User: The target is desulfoferrodoxin from Eubacteriales: MKQTLTFFRCAHCGAILSELRRGARPLCCGEPMCALTPNAAVASLDRHLPYVEIGGDQLTCRVGIEPHEMTEAHFIEWICLETVKGYQWKRMQLGEDAVPQAEFKIADDLPVACYAYCNLHGLWRTSI
The starting design is an antibody Fv: VH: QVQLQQSGAELVKPGASVKLSCKASGYKSNYYLTQWVKQRPGQGLEWIGEIFQKEELTNYNQKFKGKATLTVDTSSSTAYMQLSSLTSEDSAVYYCANKLKGLDYWGQGTTLTVSS VL: DVVMTQTPLSLPVSLGDQASISCRSSQSLLDSDGDNLLHWYLQKPGQSPKLLIYKVSKRASGVPDRFSGSGSGTDFTLKISRVEAEDLGVYFCSQSTDDPVTFGGGTKLEIK

Structure prediction before any mutation:
Amino acid sequence: MKQTLTFFRCAHCGAILSELRRGARPLCCGEPMCALTPNAAVASLDRHLPYVEIGGDQLTCRVGIEPHEMTEAHFIEWICLETVKGYQWKRMQLGEDAVPQAEFKIADDLPVACYAYCNLHGLWRTSI
Amino acid sequence: QVQLQQSGAELVKPGASVKLSCKASGYKSNYYLTQWVKQRPGQGLEWIGEIFQKEELTNYNQKFKGKATLTVDTSSSTAYMQLSSLTSEDSAVYYCANKLKGLDYWGQGTTLTVSS
Amino acid sequence: DVVMTQTPLSLPVSLGDQASISCRSSQSLLDSDGDNLLHWYLQKPGQSPKLLIYKVSKRASGVPDRFSGSGSGTDFTLKISRVEAEDLGVYFCSQSTDDPVTFGGGTKLEIK
Repeated sequence: MKQTLTFFRCAHCGAILSELRRGARPLCCGEPMCALTPNAAVASLDRHLPYVEIGGDQLTCRVGIEPHEMTEAHFIEWICLETVKGYQWKRMQLGEDAVPQAEFKIADDLPVACYAYCNLHGLWRTSI
Repeated sequence: QVQLQQSGAELVKPGASVKLSCKASGYKSNYYLTQWVKQRPGQGLEWIGEIFQKEELTNYNQKFKGKATLTVDTSSSTAYMQLSSLTSEDSAVYYCANKLKGLDYWGQGTTLTVSS
Repeated sequence: DVVMTQTPLSLPVSLGDQASISCRSSQSLLDSDGDNLLHWYLQKPGQSPKLLIYKVSKRASGVPDRFSGSGSGTDFTLKISRVEAEDLGVYFCSQSTDDPVTFGGGTKLEIK
């Protein structure tokens, strides 16, 4: 069975981890980390759901069909493309990324899902 | 190109439920974010909520939580809205629409009449 | 909820006249990417609404250039430079900057 990409978050310090191999639940700050459930928050879908476009060997993921805001109070921290063979992760930066968007090259691989992490509304996922 | 075909008019009794449908065709993308809008005569337009077909995710206007339930059938590209505990205030035309730049494509509307 | 106020409620015109419709929001519609998420729709008699203008001034596909939009922040205007019979109906403004999406009460464009 192909592994599903899973993210854990520490409720104390906010650290986010993902496992390269499944194991026991990670601990952080003396407590078990919380597995993030994608798409669990109640928030606008048109701004949070990763919108994916594929052209040739390139995939563009934009967070929201109406792009999500990028302010200190409310922004997309990162975008991650899950593929059959692995994943590609890209950090978003306030002041540099006015639109939360990432481009990925895919060679000898197949896309599975795109994830985005909102600092207020958590993890979002669109399957491909 | 994009077309939204809605189900026909409904005449129902107070207290009942009804399920309205919206079938999409002609999309170039697999990402359908279907919007639902209510229009009562003389009361303008009210946004009810949205549903993302691919993941069956919903987001509601707080005013319509408990009144409206949005679902999809991904195999037929059909979105549904169920309205429960119907009253005369629910008598309206209900539209589905697709969101791209704004509400770019609208269905033809479904008239719901709630009458004793 | 963001309140959208349209004026006038009714706008009688003669064909060929210029028409102007105002829309005011209870708070700024400016989004962090620099766009005001204010849209205009036309509902012709017996039809569903159709997108006319999005993001203040951008015309939807197939919309003639006699339609223009302007404004920023809380005050927005739709102008029709030369009204034709096919332009008659009810015009709605709408904002999508803040949830829930809200609409103005409508402006009926009709013949004198």
How does it sit?

Expert: Every structure and outcome here is computed, not measured in an assay. Numbering runs sequentially along each chain. Heavy-chain L33, F52 and L57 cover a hydrophobic patch around target L45 and L49, while heavy-chain Y31 and E55 reach the strand carrying target T126 and S127. Salt bridges join heavy-chain K99 to target D46, light-chain D31 to target R47, and light-chain K55 to target E66. This design is the baseline until a mutant outranks it.

User: What happens with heavy-chain Y31N, E50D and N59A?

Expert: The mutant ranks far lower. Y31 lay against target Y51 and T126, E50 hydrogen-bonded to the target L45 backbone, and N59 touched that leucine. Smaller side chains may fall short of these partners, but the mutant cannot be placed reliably.

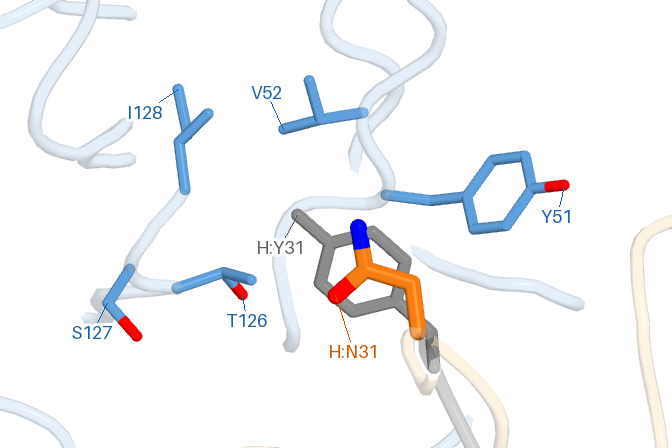
Heavy-chain Y31N, old side chain gray and new orange, with target Y51, T126 and S127 in blue. Only one of the repeated predictions is pictured each time, with dashes for its possible hydrogen bonds; the description keeps to bonds found in a majority of the models.

User: And heavy-chain K54Y with E55F?

Expert: A much weaker binder is expected. Both original residues met target S127, with E55 hydrogen-bonding to its backbone and side chain. Phenylalanine cannot make those bonds, a plausible cost, though the new binding mode is uncertain.

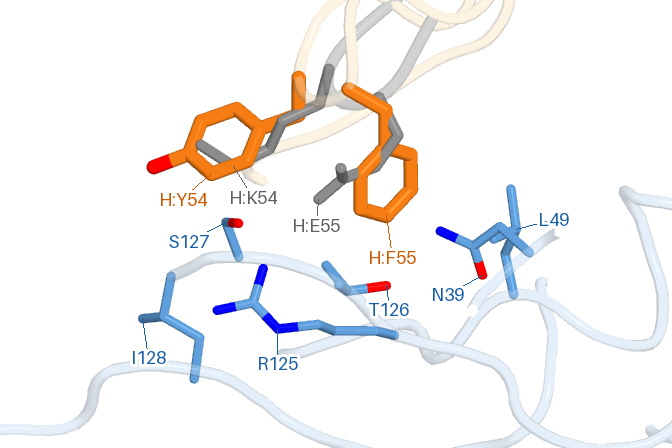
Heavy-chain K54Y and E55F near target T126, S127 and I128.

User: How about heavy-chain E55Y, L57F and N59L?

Expert: This ranks far below the baseline. It removes the carboxylate facing target S127 and puts a ring where L57 fitted against target N39, L45 and L49. Crowding is possible, but no dependable structure shows it.

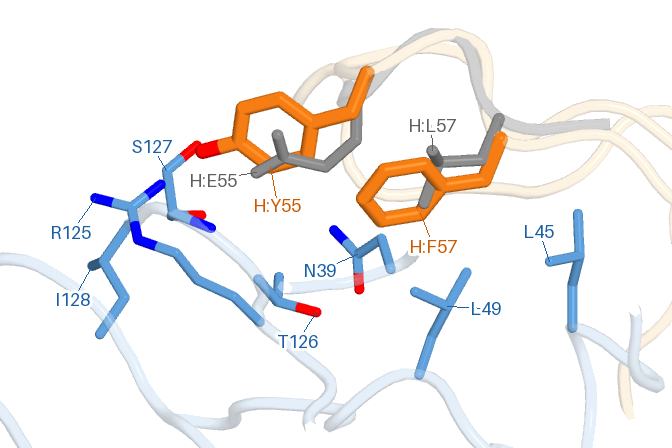
Heavy-chain E55Y and L57F, overlaid on the baseline pose, near target L45, L49 and S127.

User: What do heavy-chain E50A and N59L do alongside light-chain S96I?

Expert: They lower the ranking. Heavy-chain E50 sat unfavorably near target D46, but alanine also gives up its hydrogen bond to target L45. Light-chain S96 bonded to target R47 through its backbone, and with the mutant's placement unresolved, that bond's fate is unknown.

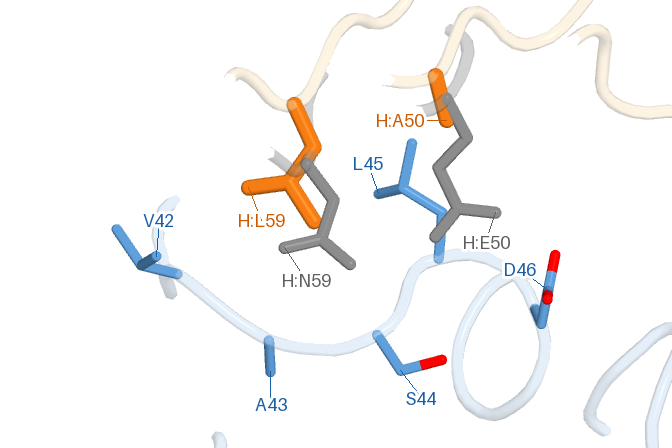
Heavy-chain E50A and N59L beside target S44, L45 and D46.

User: Suppose heavy-chain K99E is paired with light-chain D99Y?

Expert: Expect a weaker binder. Heavy-chain K99 formed a salt bridge with target D46, which glutamate would probably repel. Light-chain D99 only grazed target S44. The new contacts cannot be predicted with confidence.

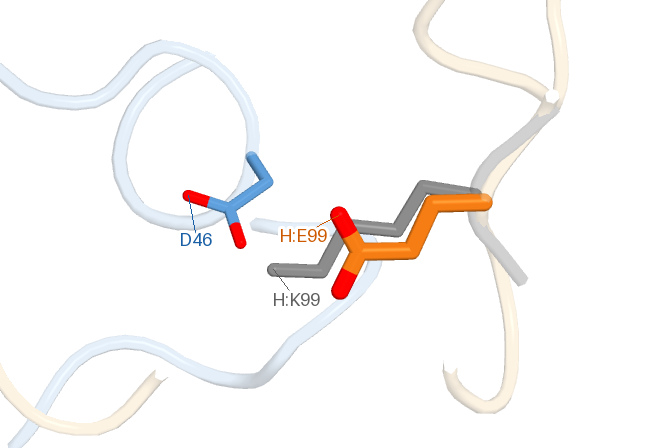
Heavy-chain K99E, overlaid on the baseline pose, with target D46.

User: What about heavy-chain Y31L, L57F and K99F?

Expert: The ranking drops sharply. These remove the hydroxyl available to the target S127 backbone, add bulk beside target L45, and take away the charge paired with target D46. Any could matter, and no trustworthy pose emerges.

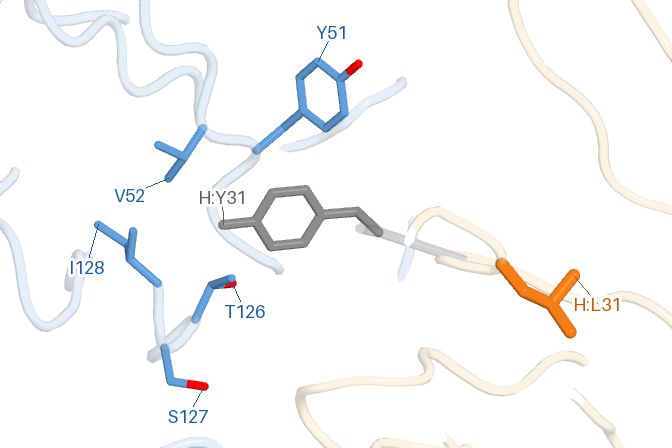
Heavy-chain Y31L, overlaid on the baseline pose, near target Y51, T126 and S127.

User: How does heavy-chain E55D fare with light-chain D33S?

Expert: It ranks far higher, and both mutations enter the baseline. Heavy-chain D55 keeps the hydrogen bonds to target S127. Heavy-chain Y31 gains one to target T126, while heavy-chain L57 leaves target L45. Light-chain D33 brushed target A98, and serine makes no lasting contact. The shorter acid may seat the heavy chain better, but either mutation could be responsible.

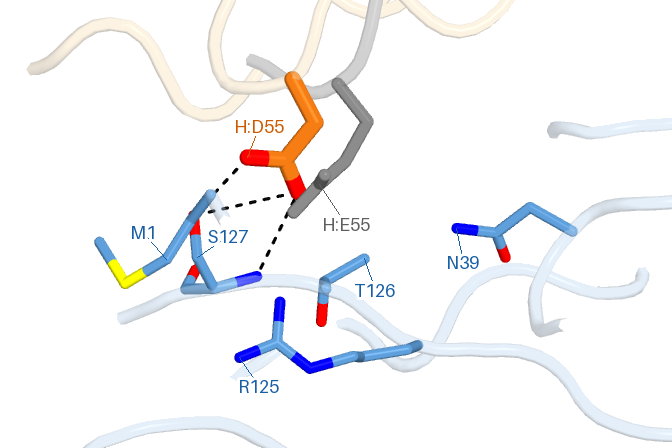
Heavy-chain E55D beside target R125, T126 and S127.

User: And heavy-chain L33Y and F52V with light-chain S32H?

Expert: That is expected to be a far weaker binder. Heavy-chain L33 rested against target L45 and D46, heavy-chain F52 covered target L49 and T126, and light-chain S32 bonded to the target M70 backbone. Resizing them may spoil the fit, though the resulting arrangement is unclear.

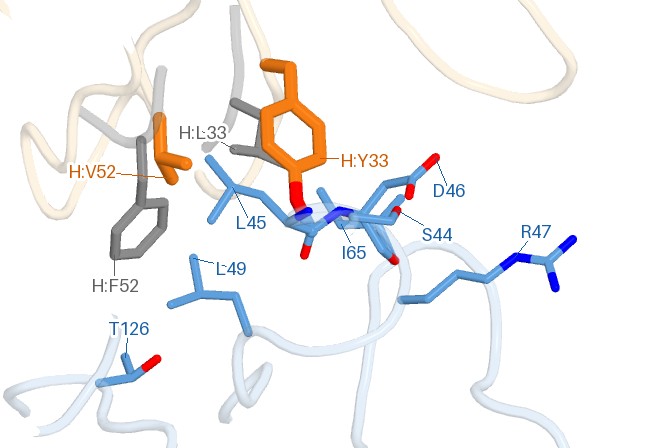
Heavy-chain L33Y and F52V among target L45, D46, L49 and T126.

User: What comes of heavy-chain F52L and L57I?

Expert: They rank much lower. L52 still touches target L49 but no longer reaches target T126, and heavy-chain Y31 loses its bond to that threonine. I57 adds contact with target L45. This suggests the ring at 52 matters, although it is not changed alone.

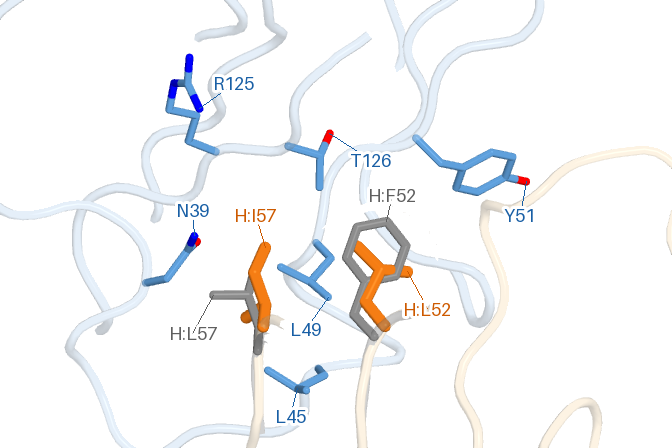
Heavy-chain F52L and L57I near target L45, L49 and T126.

User: What if heavy-chain D55E comes with light-chain L37Y?

Expert: The pair ranks lower. Heavy-chain E55 bonds to the target S127 side chain but misses its backbone, and heavy-chain Y31 loses its bond to target T126. Light-chain Y37 touches target E66 as leucine did, while that glutamate's salt bridge passes from light-chain K55 to heavy-chain K99. The longer acid may fit less well.

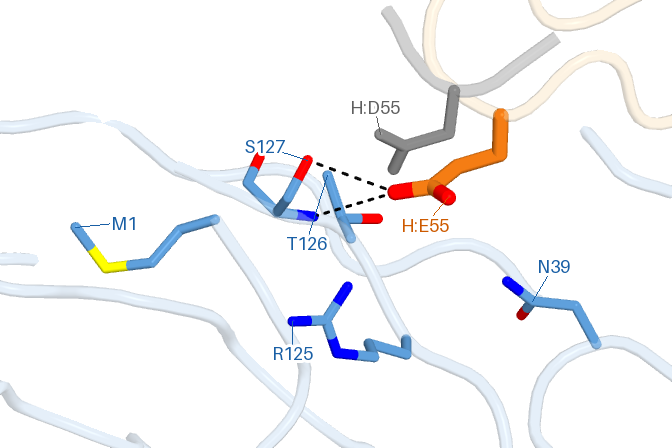
Heavy-chain D55E beside target T126 and S127.

User: How do heavy-chain L33Q and L57Y do?

Expert: A far weaker binder is expected. The leucines lay against target L45 and L49 respectively. A polar amide and a bulky ring may suit that patch poorly, but the mutant's position is too uncertain to tell.

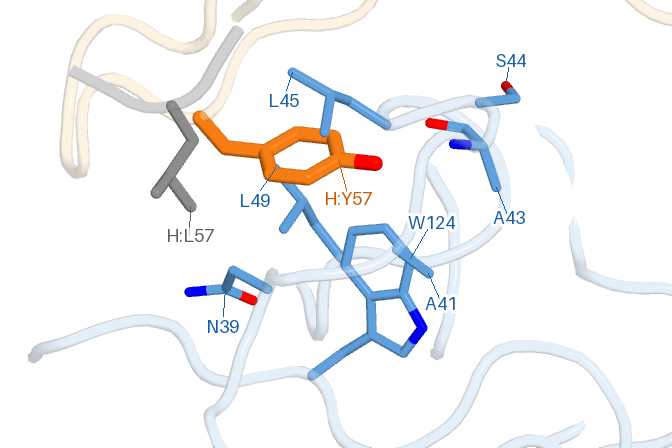
Heavy-chain L57Y, overlaid on the baseline pose, near target N39, L45 and L49.

User: And light-chain D31S with L37Y?

Expert: This mutant ranks higher and becomes the baseline. Serine gives up the salt bridge to target R47 but removes a negative charge near target E66. Y37 now lies against both residues. Light-chain S96 gains a hydrogen bond to target E66 and light-chain S32 one to target E69, while light-chain K55 loses its salt bridge. Since L37Y also appears in a lower-ranked mutant, its value may depend on its partners.

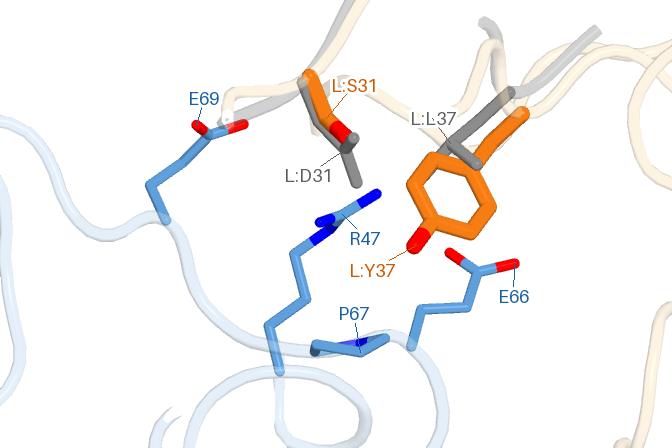
Light-chain D31S and L37Y with target R47, E66 and E69.

User: What about heavy-chain Y32Q and T58L?

Expert: They rank far lower. Neither residue at 32 holds a contact, and 58 only skims target L45 before and after. Heavy-chain Y31 loses a hydrogen bond to the target P50 backbone, but the contacts hardly explain so large a drop.

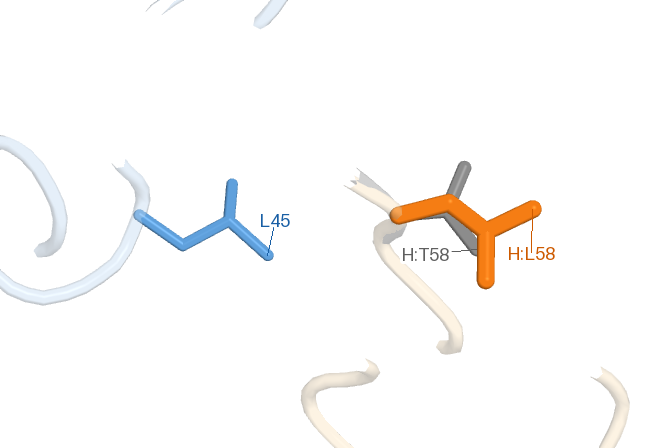
Heavy-chain T58L near target L45.

User: And heavy-chain T58I with light-chain S32I?

Expert: This is expected to be a much weaker binder. Light-chain S32 hydrogen-bonded to target E69 and M70, whereas isoleucine merely leans on them and target T71. Light-chain S96 also loses its bond to target E66. Lost polar contacts are a likely cause, but heavy-chain I58, though still peripheral, may contribute: both mutants replacing that threonine fall steeply.

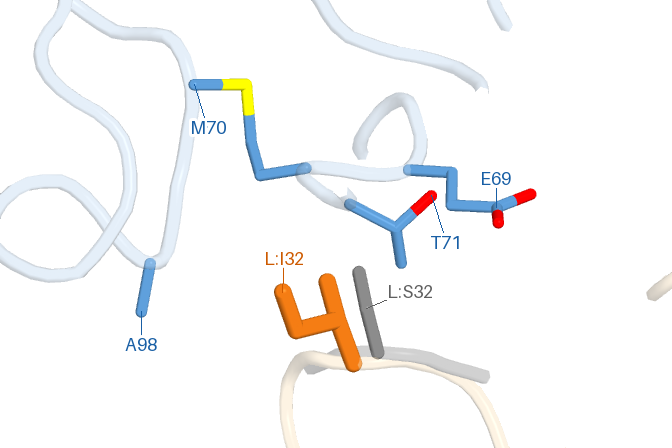
Light-chain S32I against target E69, M70 and T71.

User: What happens with heavy-chain Q53P and L57V plus light-chain T97Y?

Expert: The ranking rises, and all three are carried forward. Light-chain T97 scarcely reached target R47. Tyrosine bonds to it through the backbone, and also lies against and hydrogen-bonds to target E69. Heavy-chain V57 keeps target N39 and L45 but releases L49, and position 53 stays out of contact. Heavy-chain K54 gains a bond to target S127 and heavy-chain K101 meets target Y51, although heavy-chain Y31 and light-chain S96 lose bonds to target T126 and E66. The tyrosine plausibly helps, but its effect is not isolated.

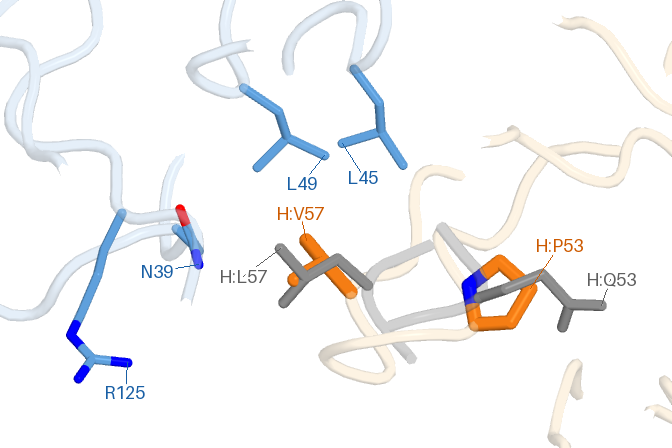
Heavy-chain Q53P and L57V near target N39, L45 and L49.

User: How about heavy-chain K54H and K101Y?

Expert: The mutant ranks below the baseline. H54 keeps the bond to target S127 and adds one to its backbone. Y101 removes a positive charge near target R62, but abandons target Y51 and only brushes target E66. That lost packing may outweigh the gains.

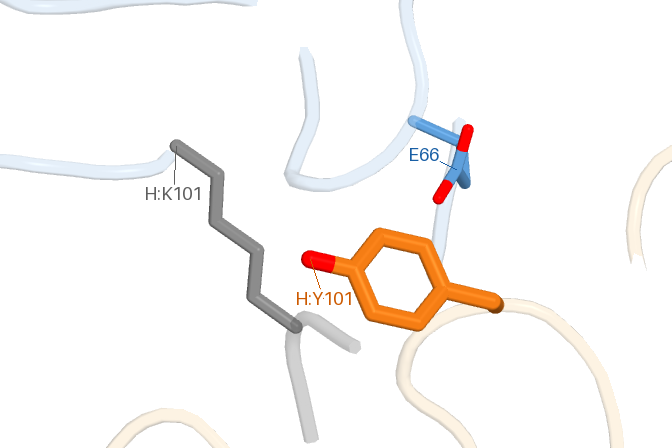
Heavy-chain K101Y near target E66, with the baseline overlaid on the mutant's pose.

User: And light-chain L30G with D99N?

Expert: Expect a far weaker binder. Light-chain D99 hydrogen-bonded to the target S44 backbone and L30 grazed target E69, and neither replacement holds a contact. The antibody settles differently, with heavy-chain K101 leaving target Y51. The lost bond or glycine's added flexibility could be responsible.

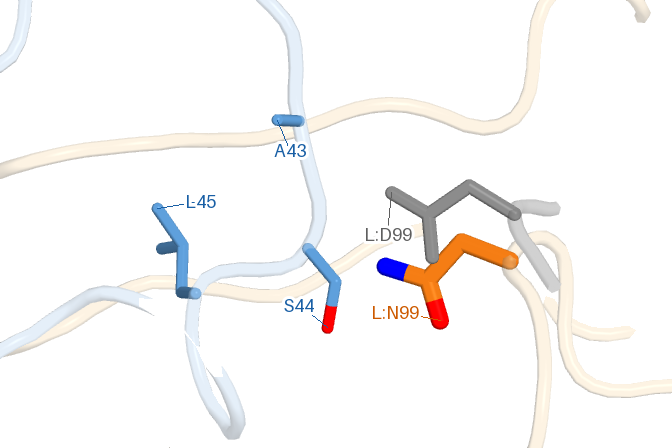
Light-chain D99N near target A43, S44 and L45.

User: Which design is best overall?

Expert: The baseline carrying heavy-chain Q53P, E55D and L57V with light-chain D31S, D33S, L37Y and T97Y. It ranks far above the start, with a confidently predicted interface.
Its sequence is: VH: QVQLQQSGAELVKPGASVKLSCKASGYKSNYYLTQWVKQRPGQGLEWIGEIFPKDEVTNYNQKFKGKATLTVDTSSSTAYMQLSSLTSEDSAVYYCANKLKGLDYWGQGTTLTVSS VL: DVVMTQTPLSLPVSLGDQASISCRSSQSLLSSSGDNYLHWYLQKPGQSPKLLIYKVSKRASGVPDRFSGSGSGTDFTLKISRVEAEDLGVYFCSQSYDDPVTFGGGTKLEIK

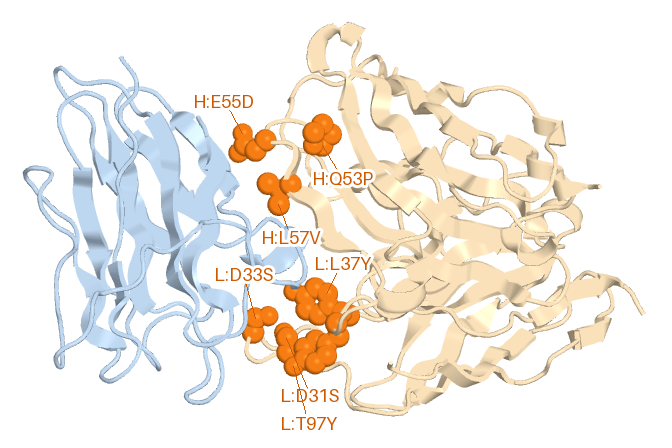
The final complex, target pale blue and binder pale orange, with mutated side chains as orange spheres.

User: What does this target want from a binder?

Expert: The predictions favor hydrophobic cover over target L45, L49, Y51 and T126: aromatic rings at heavy-chain 31 and 52, leucine at heavy-chain 33, and a compact aliphatic residue at heavy-chain 57. Around this they favor aspartate at heavy-chain 55 for target S127, lysine at heavy-chain 99 for target D46, and lysine at heavy-chain 101 against target Y51. Heavy-chain E50 and light-chain D99 bond to the target backbone at L45 and S44.

Facing target R47 and the acidic loop around E66 and E69, they favor neutral hydrogen-bonding side chains: light-chain S32, Y37 and Y97, with light-chain K55 bridging to E66 and serines replacing the acids at light-chain 31 and 33.

They disfavor rings at heavy-chain 55 and 57, shrinking heavy-chain 31 or 52, removing the charge at heavy-chain 99, and larger residues at heavy-chain 58 or light-chain 32. Every mutant combines mutations, so each preference is an inference.